The target was the bacterial large ribosomal subunit protein uL29: MTVKVLEIKDIDKKEIQQRLIEAEEELANLQFQLASHQLDNTAKVRIARRDVAKLRTVLHEIELGIRKPGTKTVPGTKEA

The starting nanobody, numbered sequentially along its chain: QVKLEESGGGLVQAGGSLRLSCAASGSVSILAMVGWFRQAPGKEREFVADIILVDDNTYYADSVKGRFTIYRDNYKNTVYLQMNSLKPEDTAVYYCNADSAYSDDEYWGQGTQVTVSS

Here is the predicted structure of the unmutated complex.
């Protein structure tokens, strides 16, 4: 399950930074699997790139001061 | 909302070049990533290339790597796909796609036809 943007905008900056580290690690792992022919399908790489893109975008806006970070530390991605 | 308009398609001989444009309008500041997909008749839509807007990081399908270049123009909210060394198998309708940073929404253009004759 990919990271949802609504969740990202609700969490604090440190949590966004941690999720970005994890998303970048996952992307690097998938790229390694693709290069070593352990991965047959590039769709996982694209999904991971979308997650990284969203997290980088939100964090960049917070760092520029055009977006206020959230205050939650949320372990999951879904709300009812 | 965001609206995507593709242009630049057409008929070209094998070995030729075309540049596709994807102009974004509306709430363009919400976009995190823009990419290109293509669909040939009777085939599934396939990924071509994408670009992460905040840092211009690019990714290409193996079939186009070295021949196609995706890049953007900050002033015009436009992403380009430069297609060089075109082959008949590149013939397809090319679609621009964009992903929002702030929701699960994604946006698609209407497509532009690229036809490469031998």
């Amino acid at each position: 399950m990919t990271v949802k943007v609504l969740e990202i905008k609700d969490i604090d900056k440190k949590e966004i930074q941690q999720r970005l580290i994890e998303a970048e690690e996952e992307l690097a792992n998938l790229q390694f699997q693709l290069a070593s022919h352990q991965l047959d399908n590039t769709a996982k790489v694209r999904i991971a790139r979308r997650d990284v893109a969203k997290l980088r975008t939100v964090l960049h806006e917070i760092e520029l001061g055009i977006r206020k970070p959230g205050t939650k530390t949320v372990p999951g991605t879904k709300e009812a | 909302q965001v609206k995507l308009e593709e242009s630049g398609g057409g008929l070209v001989q094998a070995g030729g070049s075309l540049r596709l444009s994807c102009a974004a309008s509306g709430s363009v500041s919400i976009l995190a990533m823009v990419g290109w997909f293509r669909q040939a008749p009777g085939k599934e839509r396939e990924f071509v290339a994408d670009i992460i807007l905040v840092d211009d990081n690019t990714y290409y399908a193996d079939s186009v790597k070295g021949r196609f270049t995706i890049y953007r123009d900050n002033y015009k909210n436009t992403v380009y796909l430069q297609m060089n060394s075109l082959k008949p198998e590149d013939t397809a309708v090319y679609y621009c796609n964009a992903d929002s940073a702030y929701s699960d929404d994604e946006y698609w253009g209407q497509g532009t036809q690229v036809t490469v004759s031998s």

All structures and binding outcomes described here were computed rather than measured.

## Mutant 1: D99R+A101V

Grafting D99R+A101V onto the starting design greatly loosened its predicted grip. In the binder's CDR3, D99 had formed a salt bridge with target R50, and A101 had rested against target T57. The mutant had no reliable pose. An arginine facing R50 would turn attraction into repulsion, a plausible cause, although the valine may also have contributed.

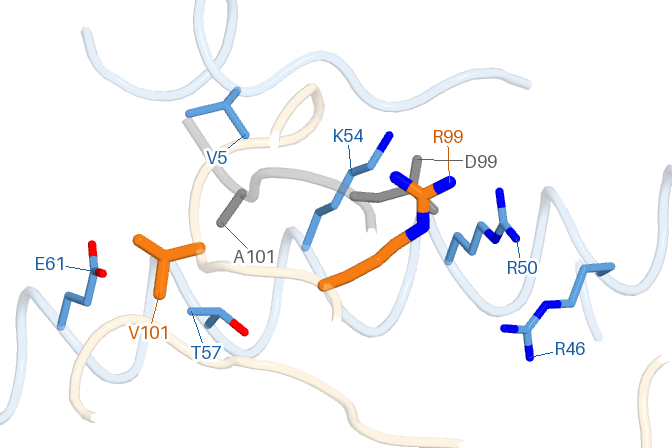
D99R+A101V near target R50, K54 and T57, with old side chains gray, new ones orange and target residues blue. Only one of the repeated predictions is pictured each time, with dashes for its possible hydrogen bonds; the description keeps to bonds found in a majority of the models.

## Mutant 2: D50I+V54N

The call for D50I+V54N was a steep fall in predicted binding. In CDR2, D50 had paired with target R49, while V54 had lain against target R56 and H60. No trustworthy complex emerged. Isoleucine cannot balance an arginine's charge, and asparagine offers a less hydrophobic surface than valine, so either could have been responsible.

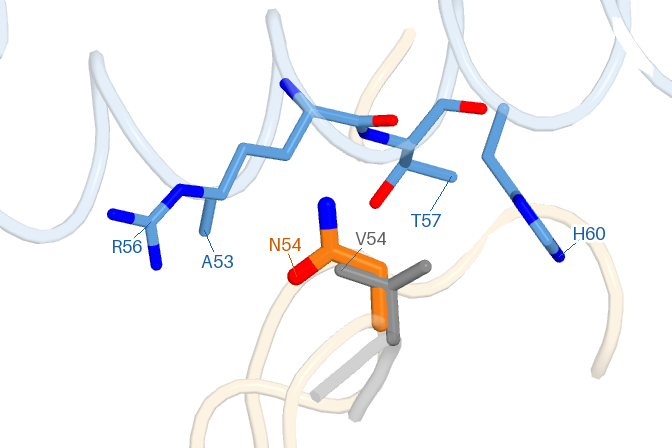
V54N laid onto the earlier pose, near target R56 and H60.

## Mutant 3: T58Q+A101Q

The T58Q+A101Q variant showed reduced binding in the model. Binder position 58 only grazed target R49, before and after. Q101 kept the contact with target T57 and added hydrogen bonds to target E61 and R67, but the binder's Y102 lost its hold on E61, and its M33 left target A53. The glutamine seemed to win its bonds at a neighbor's expense.

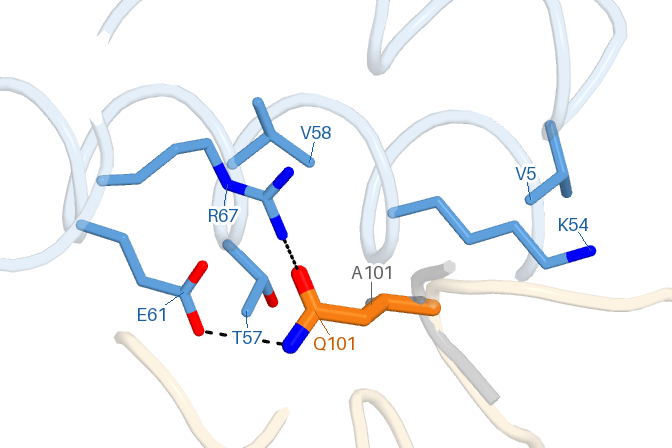
A101Q among target T57, E61 and R67.

## Mutant 4: T58Q

Adding T58Q alone made no real difference to predicted binding, and the starting design remained the incumbent. Like threonine, glutamine at this CDR2 position merely brushed target R49. Its neutrality pointed to A101Q as the likely liability in the preceding pair.

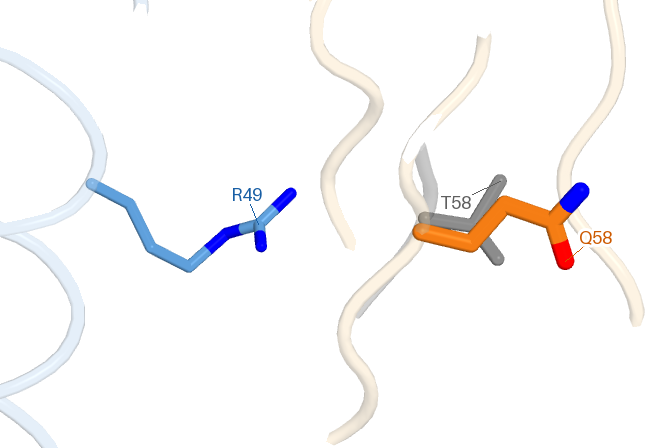
T58Q beside target R49.

## Mutant 5: A32N+S100D

Checked in silico, A32N+S100D looked like a downgrade. In CDR1, A32 had nestled against target A53 and K54. Asparagine kept those contacts and added hydrogen bonding, including to the backbone of target R50. Binder position 100 stayed at the fringe of target K54. The contacts did not explain the decline, though polar groups must shed water to enter an interface, and new bonds do not always repay that cost.

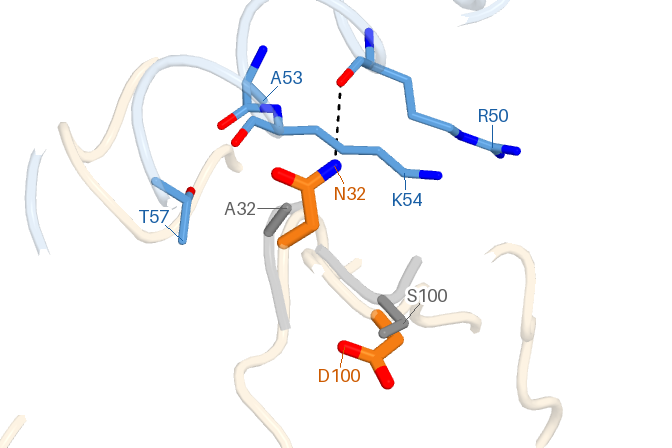
A32N+S100D near target R50, A53 and K54.

## Mutant 6: A32T+D50Y

Grafting A32T+D50Y onto the incumbent sharply weakened its modelled hold. T32 only skimmed target A53 and T57, and Y50 lay against target R49 without the former salt bridge. The pose shifted: binder V54 reached target T57, but framework residues F37 and F47 left target R46, and binder I52 left R49. Added bulk and lost charge may both have unseated the nanobody.

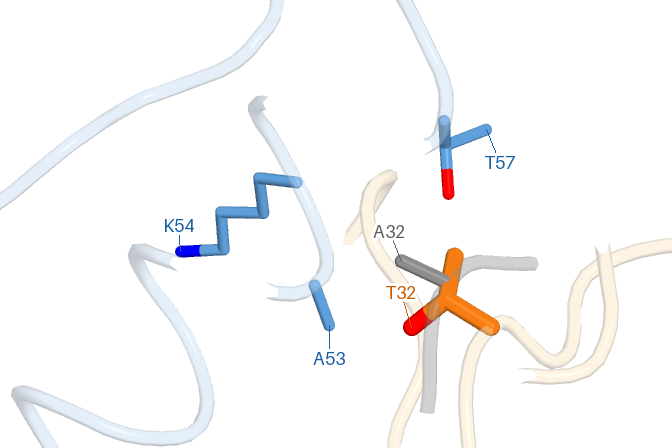
A32T near target A53, K54 and T57.

## Mutant 7: D50P+S103N

For D50P+S103N, computed binding was far down. The incumbent had used D50 to pair with target R49 and S103 for a backbone hydrogen bond with target K54. The mutant could not be placed with confidence. Proline removes the charge and can distort a β-strand, making it the likelier culprit, but the replacements were not separated.

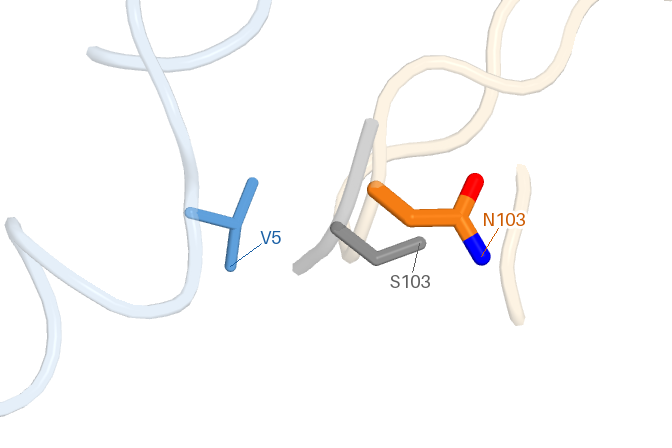
S103N with target V5.

## Mutant 8: Y59W

The Y59W variant showed improved predicted binding and became the incumbent. Tyrosine at this CDR2 position had covered target V45 and R49. Tryptophan kept both and extended to target L34, T42 and R46. Binder M33 and D50 also engaged R46, the latter through a salt bridge. The broader ring appeared to suit a patch where aliphatic side chains lie beside the nonpolar stems of arginines.

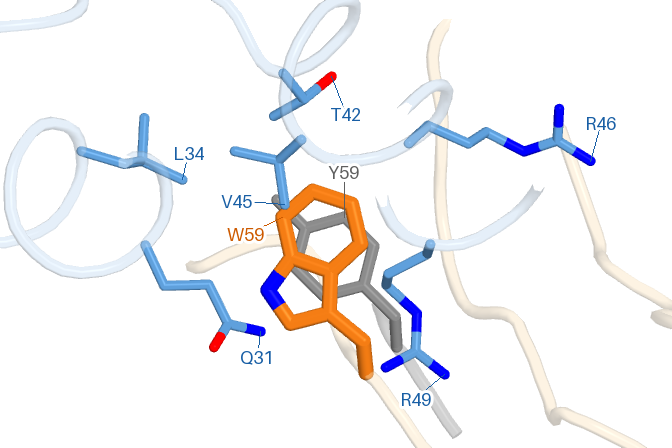
Y59W against target L34, T42, V45, R46 and R49.

## Mutant 9: D99Y

Adding D99Y left expected binding about the same, and it was not retained. Aspartate had bridged target R46 and R50, whereas tyrosine lay against R50 and K54 and hydrogen-bonded to the lysine. Binder E106 took up a salt bridge with R50, while binder M33 and D50 lost R46 and A32 lost K54. Gains and losses apparently balanced, so an acid at position 99 was not indispensable.

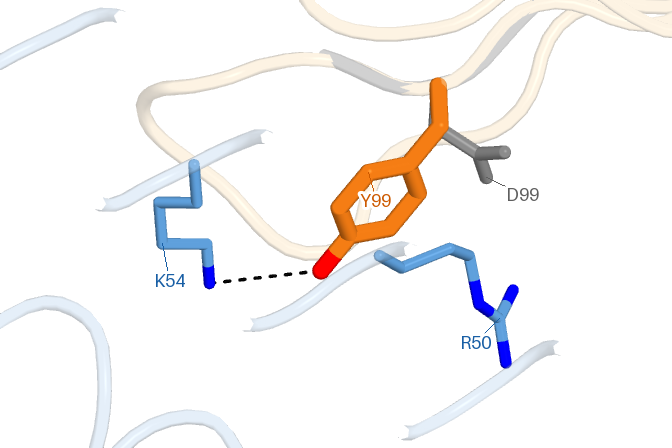
D99Y near target R50 and K54, with the old binder laid onto the new pose.

## Mutant 10: W59Y+A101L

In silico, W59Y+A101L looked like a major downgrade. Restoring tyrosine shrank that residue's footprint to target V45 and R49, and binder M33 and D50 let go of target R46. L101 reached beyond target T57 to V5 and K54, while binder A32 lost K54. Undoing the tryptophan's gain presumably explained part of the fall, leaving the leucine's share uncertain.

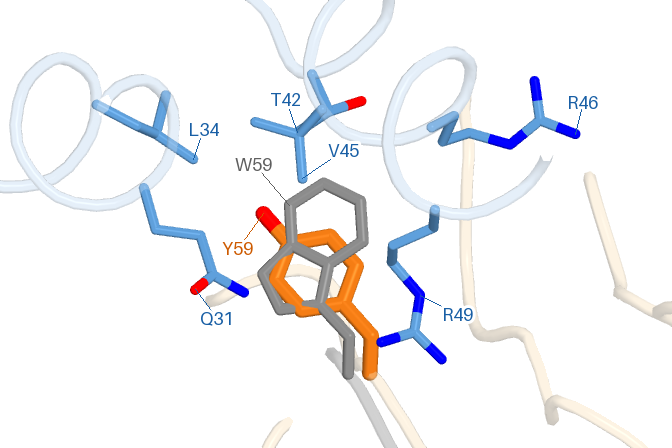
W59Y near target L34, T42, V45, R46 and R49.

## Mutant 11: S103V+D104G

Grafting S103V+D104G onto the incumbent loosened its computed grip. Both CDR3 residues had held target K54, S103 by a backbone hydrogen bond and D104 by a salt bridge. Neither replacement kept a steady contact, and binder W59 slipped from target T42 and R46. Losing this polar anchor, perhaps with extra flexibility from glycine, may have unsettled the wider interface.

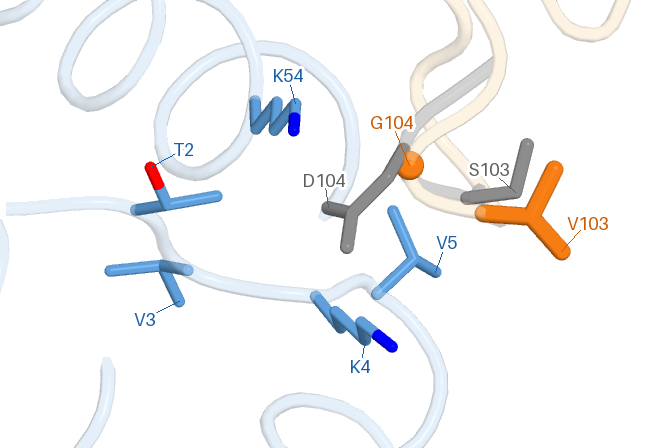
S103V+D104G near target K4, V5 and K54.

## Mutant 12: D50G+T58A

The prediction for D50G+T58A was that binding went down. Glycine gave up the salt bridges from D50 to target R46 and R49, and alanine lost a marginal touch on R49. Binder W59 found target L27 and V52, but binder M33 and F47 lost R46. Since position 58 had already tolerated a change, the missing carboxylate was the more probable cause.

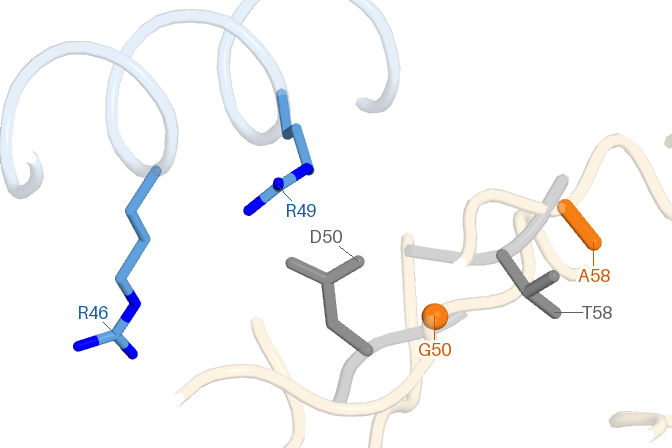
D50G+T58A near target R46 and R49.

## Mutant 13: M33L

The M33L variant showed essentially unchanged binding in the model and was set aside. Leucine at this CDR1 position preserved methionine's contacts with target R46, R50 and A53 but missed R49. Binder W59 also lost target L34, and A32 lost target K54. One hydrophobic side chain evidently served about as well as the other.

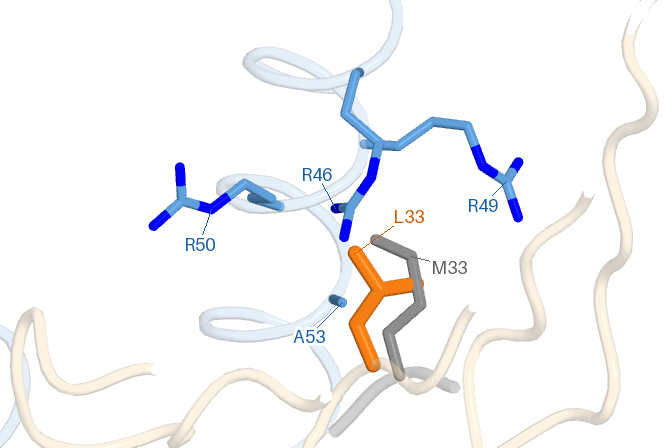
M33L among target R46, R49, R50 and A53.

## Mutant 14: D50E+I52Y

Adding D50E+I52Y was expected to make binding much weaker. Binder D50 had paired with target R46 and R49, and I52 had fitted against R49 and A53. The mutant yielded no dependable pose. Glutamate conserved the charge, but both replacements were larger, which suggested crowding around R49 without showing which was at fault.

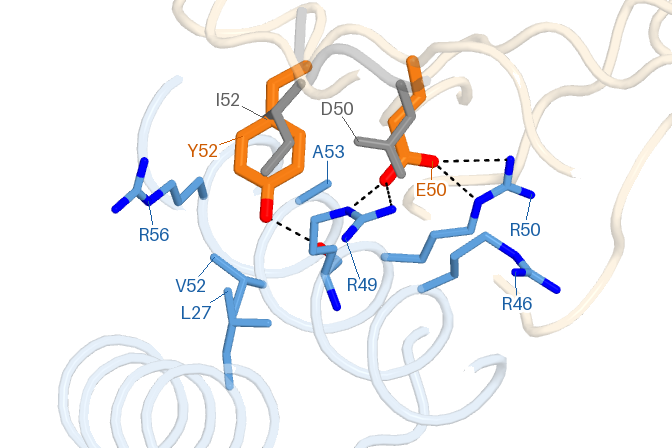
D50E+I52Y near target R46, R49 and A53.

## Mutant 15: N57D+Y102L

Checked computationally, N57D+Y102L looked like an upgrade, and both replacements entered the incumbent. In CDR2, N57 had hydrogen-bonded to target R49. Aspartate kept the backbone bond and formed salt bridges with target R49 and R56. In CDR3, leucine surrendered tyrosine's hydrogen bond to target E61 and its packing against V58 and R67, only glancing off V5 and R67. Better charge pairing was the natural explanation, although neither replacement was tested alone.

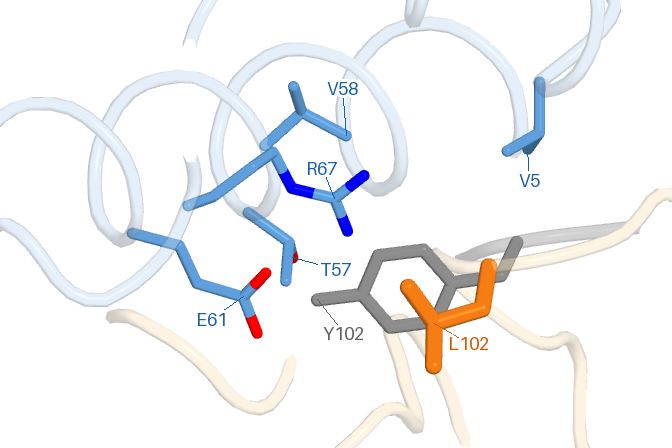
Y102L near target V5, V58, E61 and R67.

## Mutant 16: M33L+D99Y

Grafting M33L+D99Y onto the new incumbent left its predicted grip much as it was, and the pair was dropped. L33 retained target R50 but lost R49 and A53. Y99 exchanged the salt bridges to target R46 and R50 for packing against R50 and K54. Each replacement had been neutral earlier, and together they again seemed tolerated.

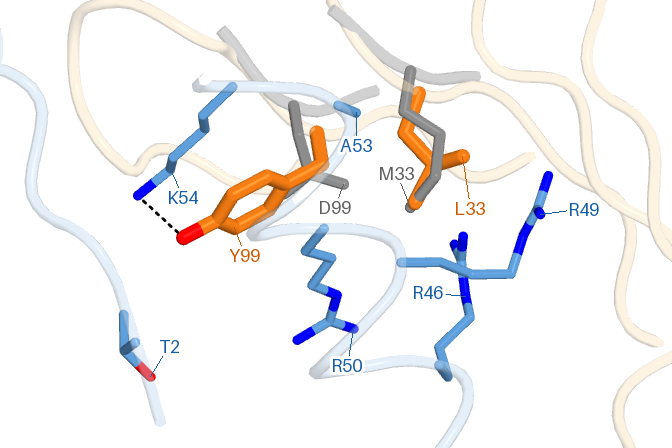
M33L+D99Y near target R46, R50 and K54.

## Mutant 17: M33L+S100Y

With M33L+S100Y, modelled binding was up, and the pair was carried forward. L33 again held only target R50, and Y100, like the serine before it, scarcely reached target K54. The gains lay elsewhere: binder I30 settled against target T57, and L102 against target V5 and K9, although D104 lost its salt bridge to K54. The earlier neutrality of M33L suggested that tyrosine helped, perhaps by reshaping CDR3, but S100Y was never tried alone.

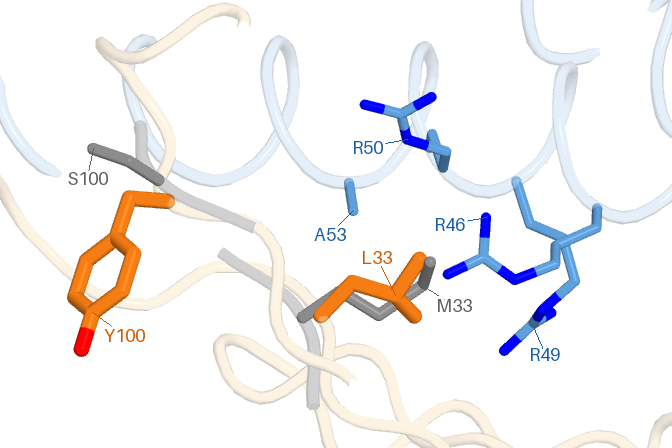
M33L+S100Y near target R49, R50 and A53.

## Mutant 18: I52T

The I52T variant showed reduced predicted binding and was rejected. Isoleucine had packed against target R49 and A53. Threonine kept A53 but met R49 with a hydrogen bond instead. Binder D55 lost packing against target R56, and F47 against target T42, despite new contacts from binder D104 and E106. Nonpolar cover for the arginine's stem was apparently worth more than another polar bond.

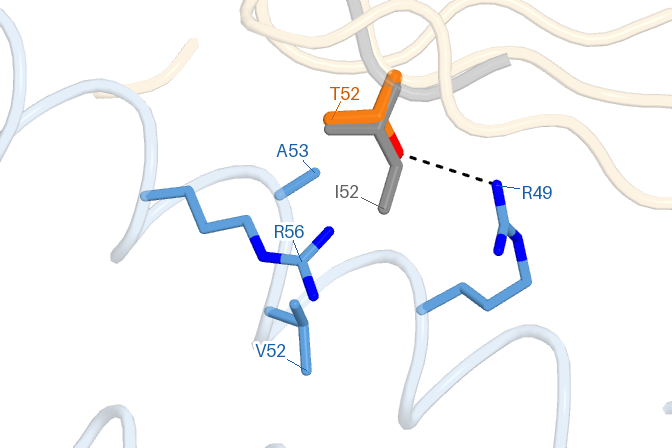
I52T near target R49, A53 and R56.

## What the target favored

The best design was mutant 17, which carried M33L+N57D+Y59W+S100Y+Y102L and was predicted, with a confident interface, to bind far better than the start: QVKLEESGGGLVQAGGSLRLSCAASGSVSILALVGWFRQAPGKEREFVADIILVDDDTWYADSVKGRFTIYRDNYKNTVYLQMNSLKPEDTAVYYCNADYALSDDEYWGQGTQVTVSS

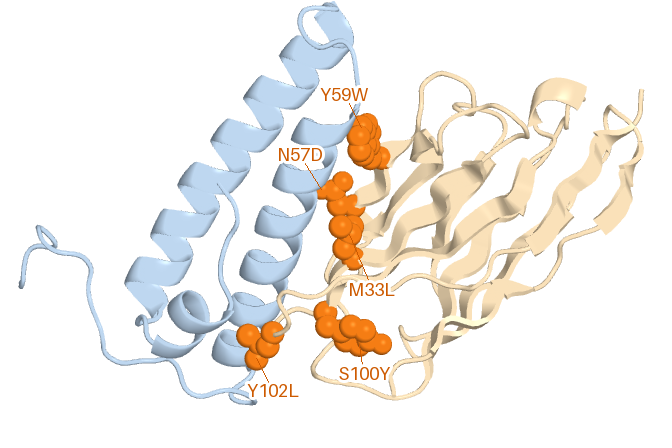
The final complex, with the target pale blue, the binder pale orange and side chains that differ from the start as orange spheres.

The predictions favored a binder that met the target's helical row of R46, R49, R50 and R56 with acids for the charged tips and nonpolar side chains for the stems. Aspartates at binder positions 50, 55, 57 and 99 supplied charge, though 99 also accepted tyrosine. Every mutant that replaced D50 fared worse, always with a second replacement present. The clearest packing preferences were tryptophan at 59, over target T42, V45, R46 and R49, and isoleucine at 52, against R49 and A53. Binder F37, F47 and V54 flanked this core.

Elsewhere in the binder, the models favored keeping alanine at 32 and 101 and the hold of S103 on target K54. Y100 and L102 each arrived in a successful pair, while positions 33 and 58 tolerated the single changes tried. The predictions argued against positive charge facing the arginines, extra bulk around binder positions 50 and 52, and hydrogen bonds bought at the cost of existing packing.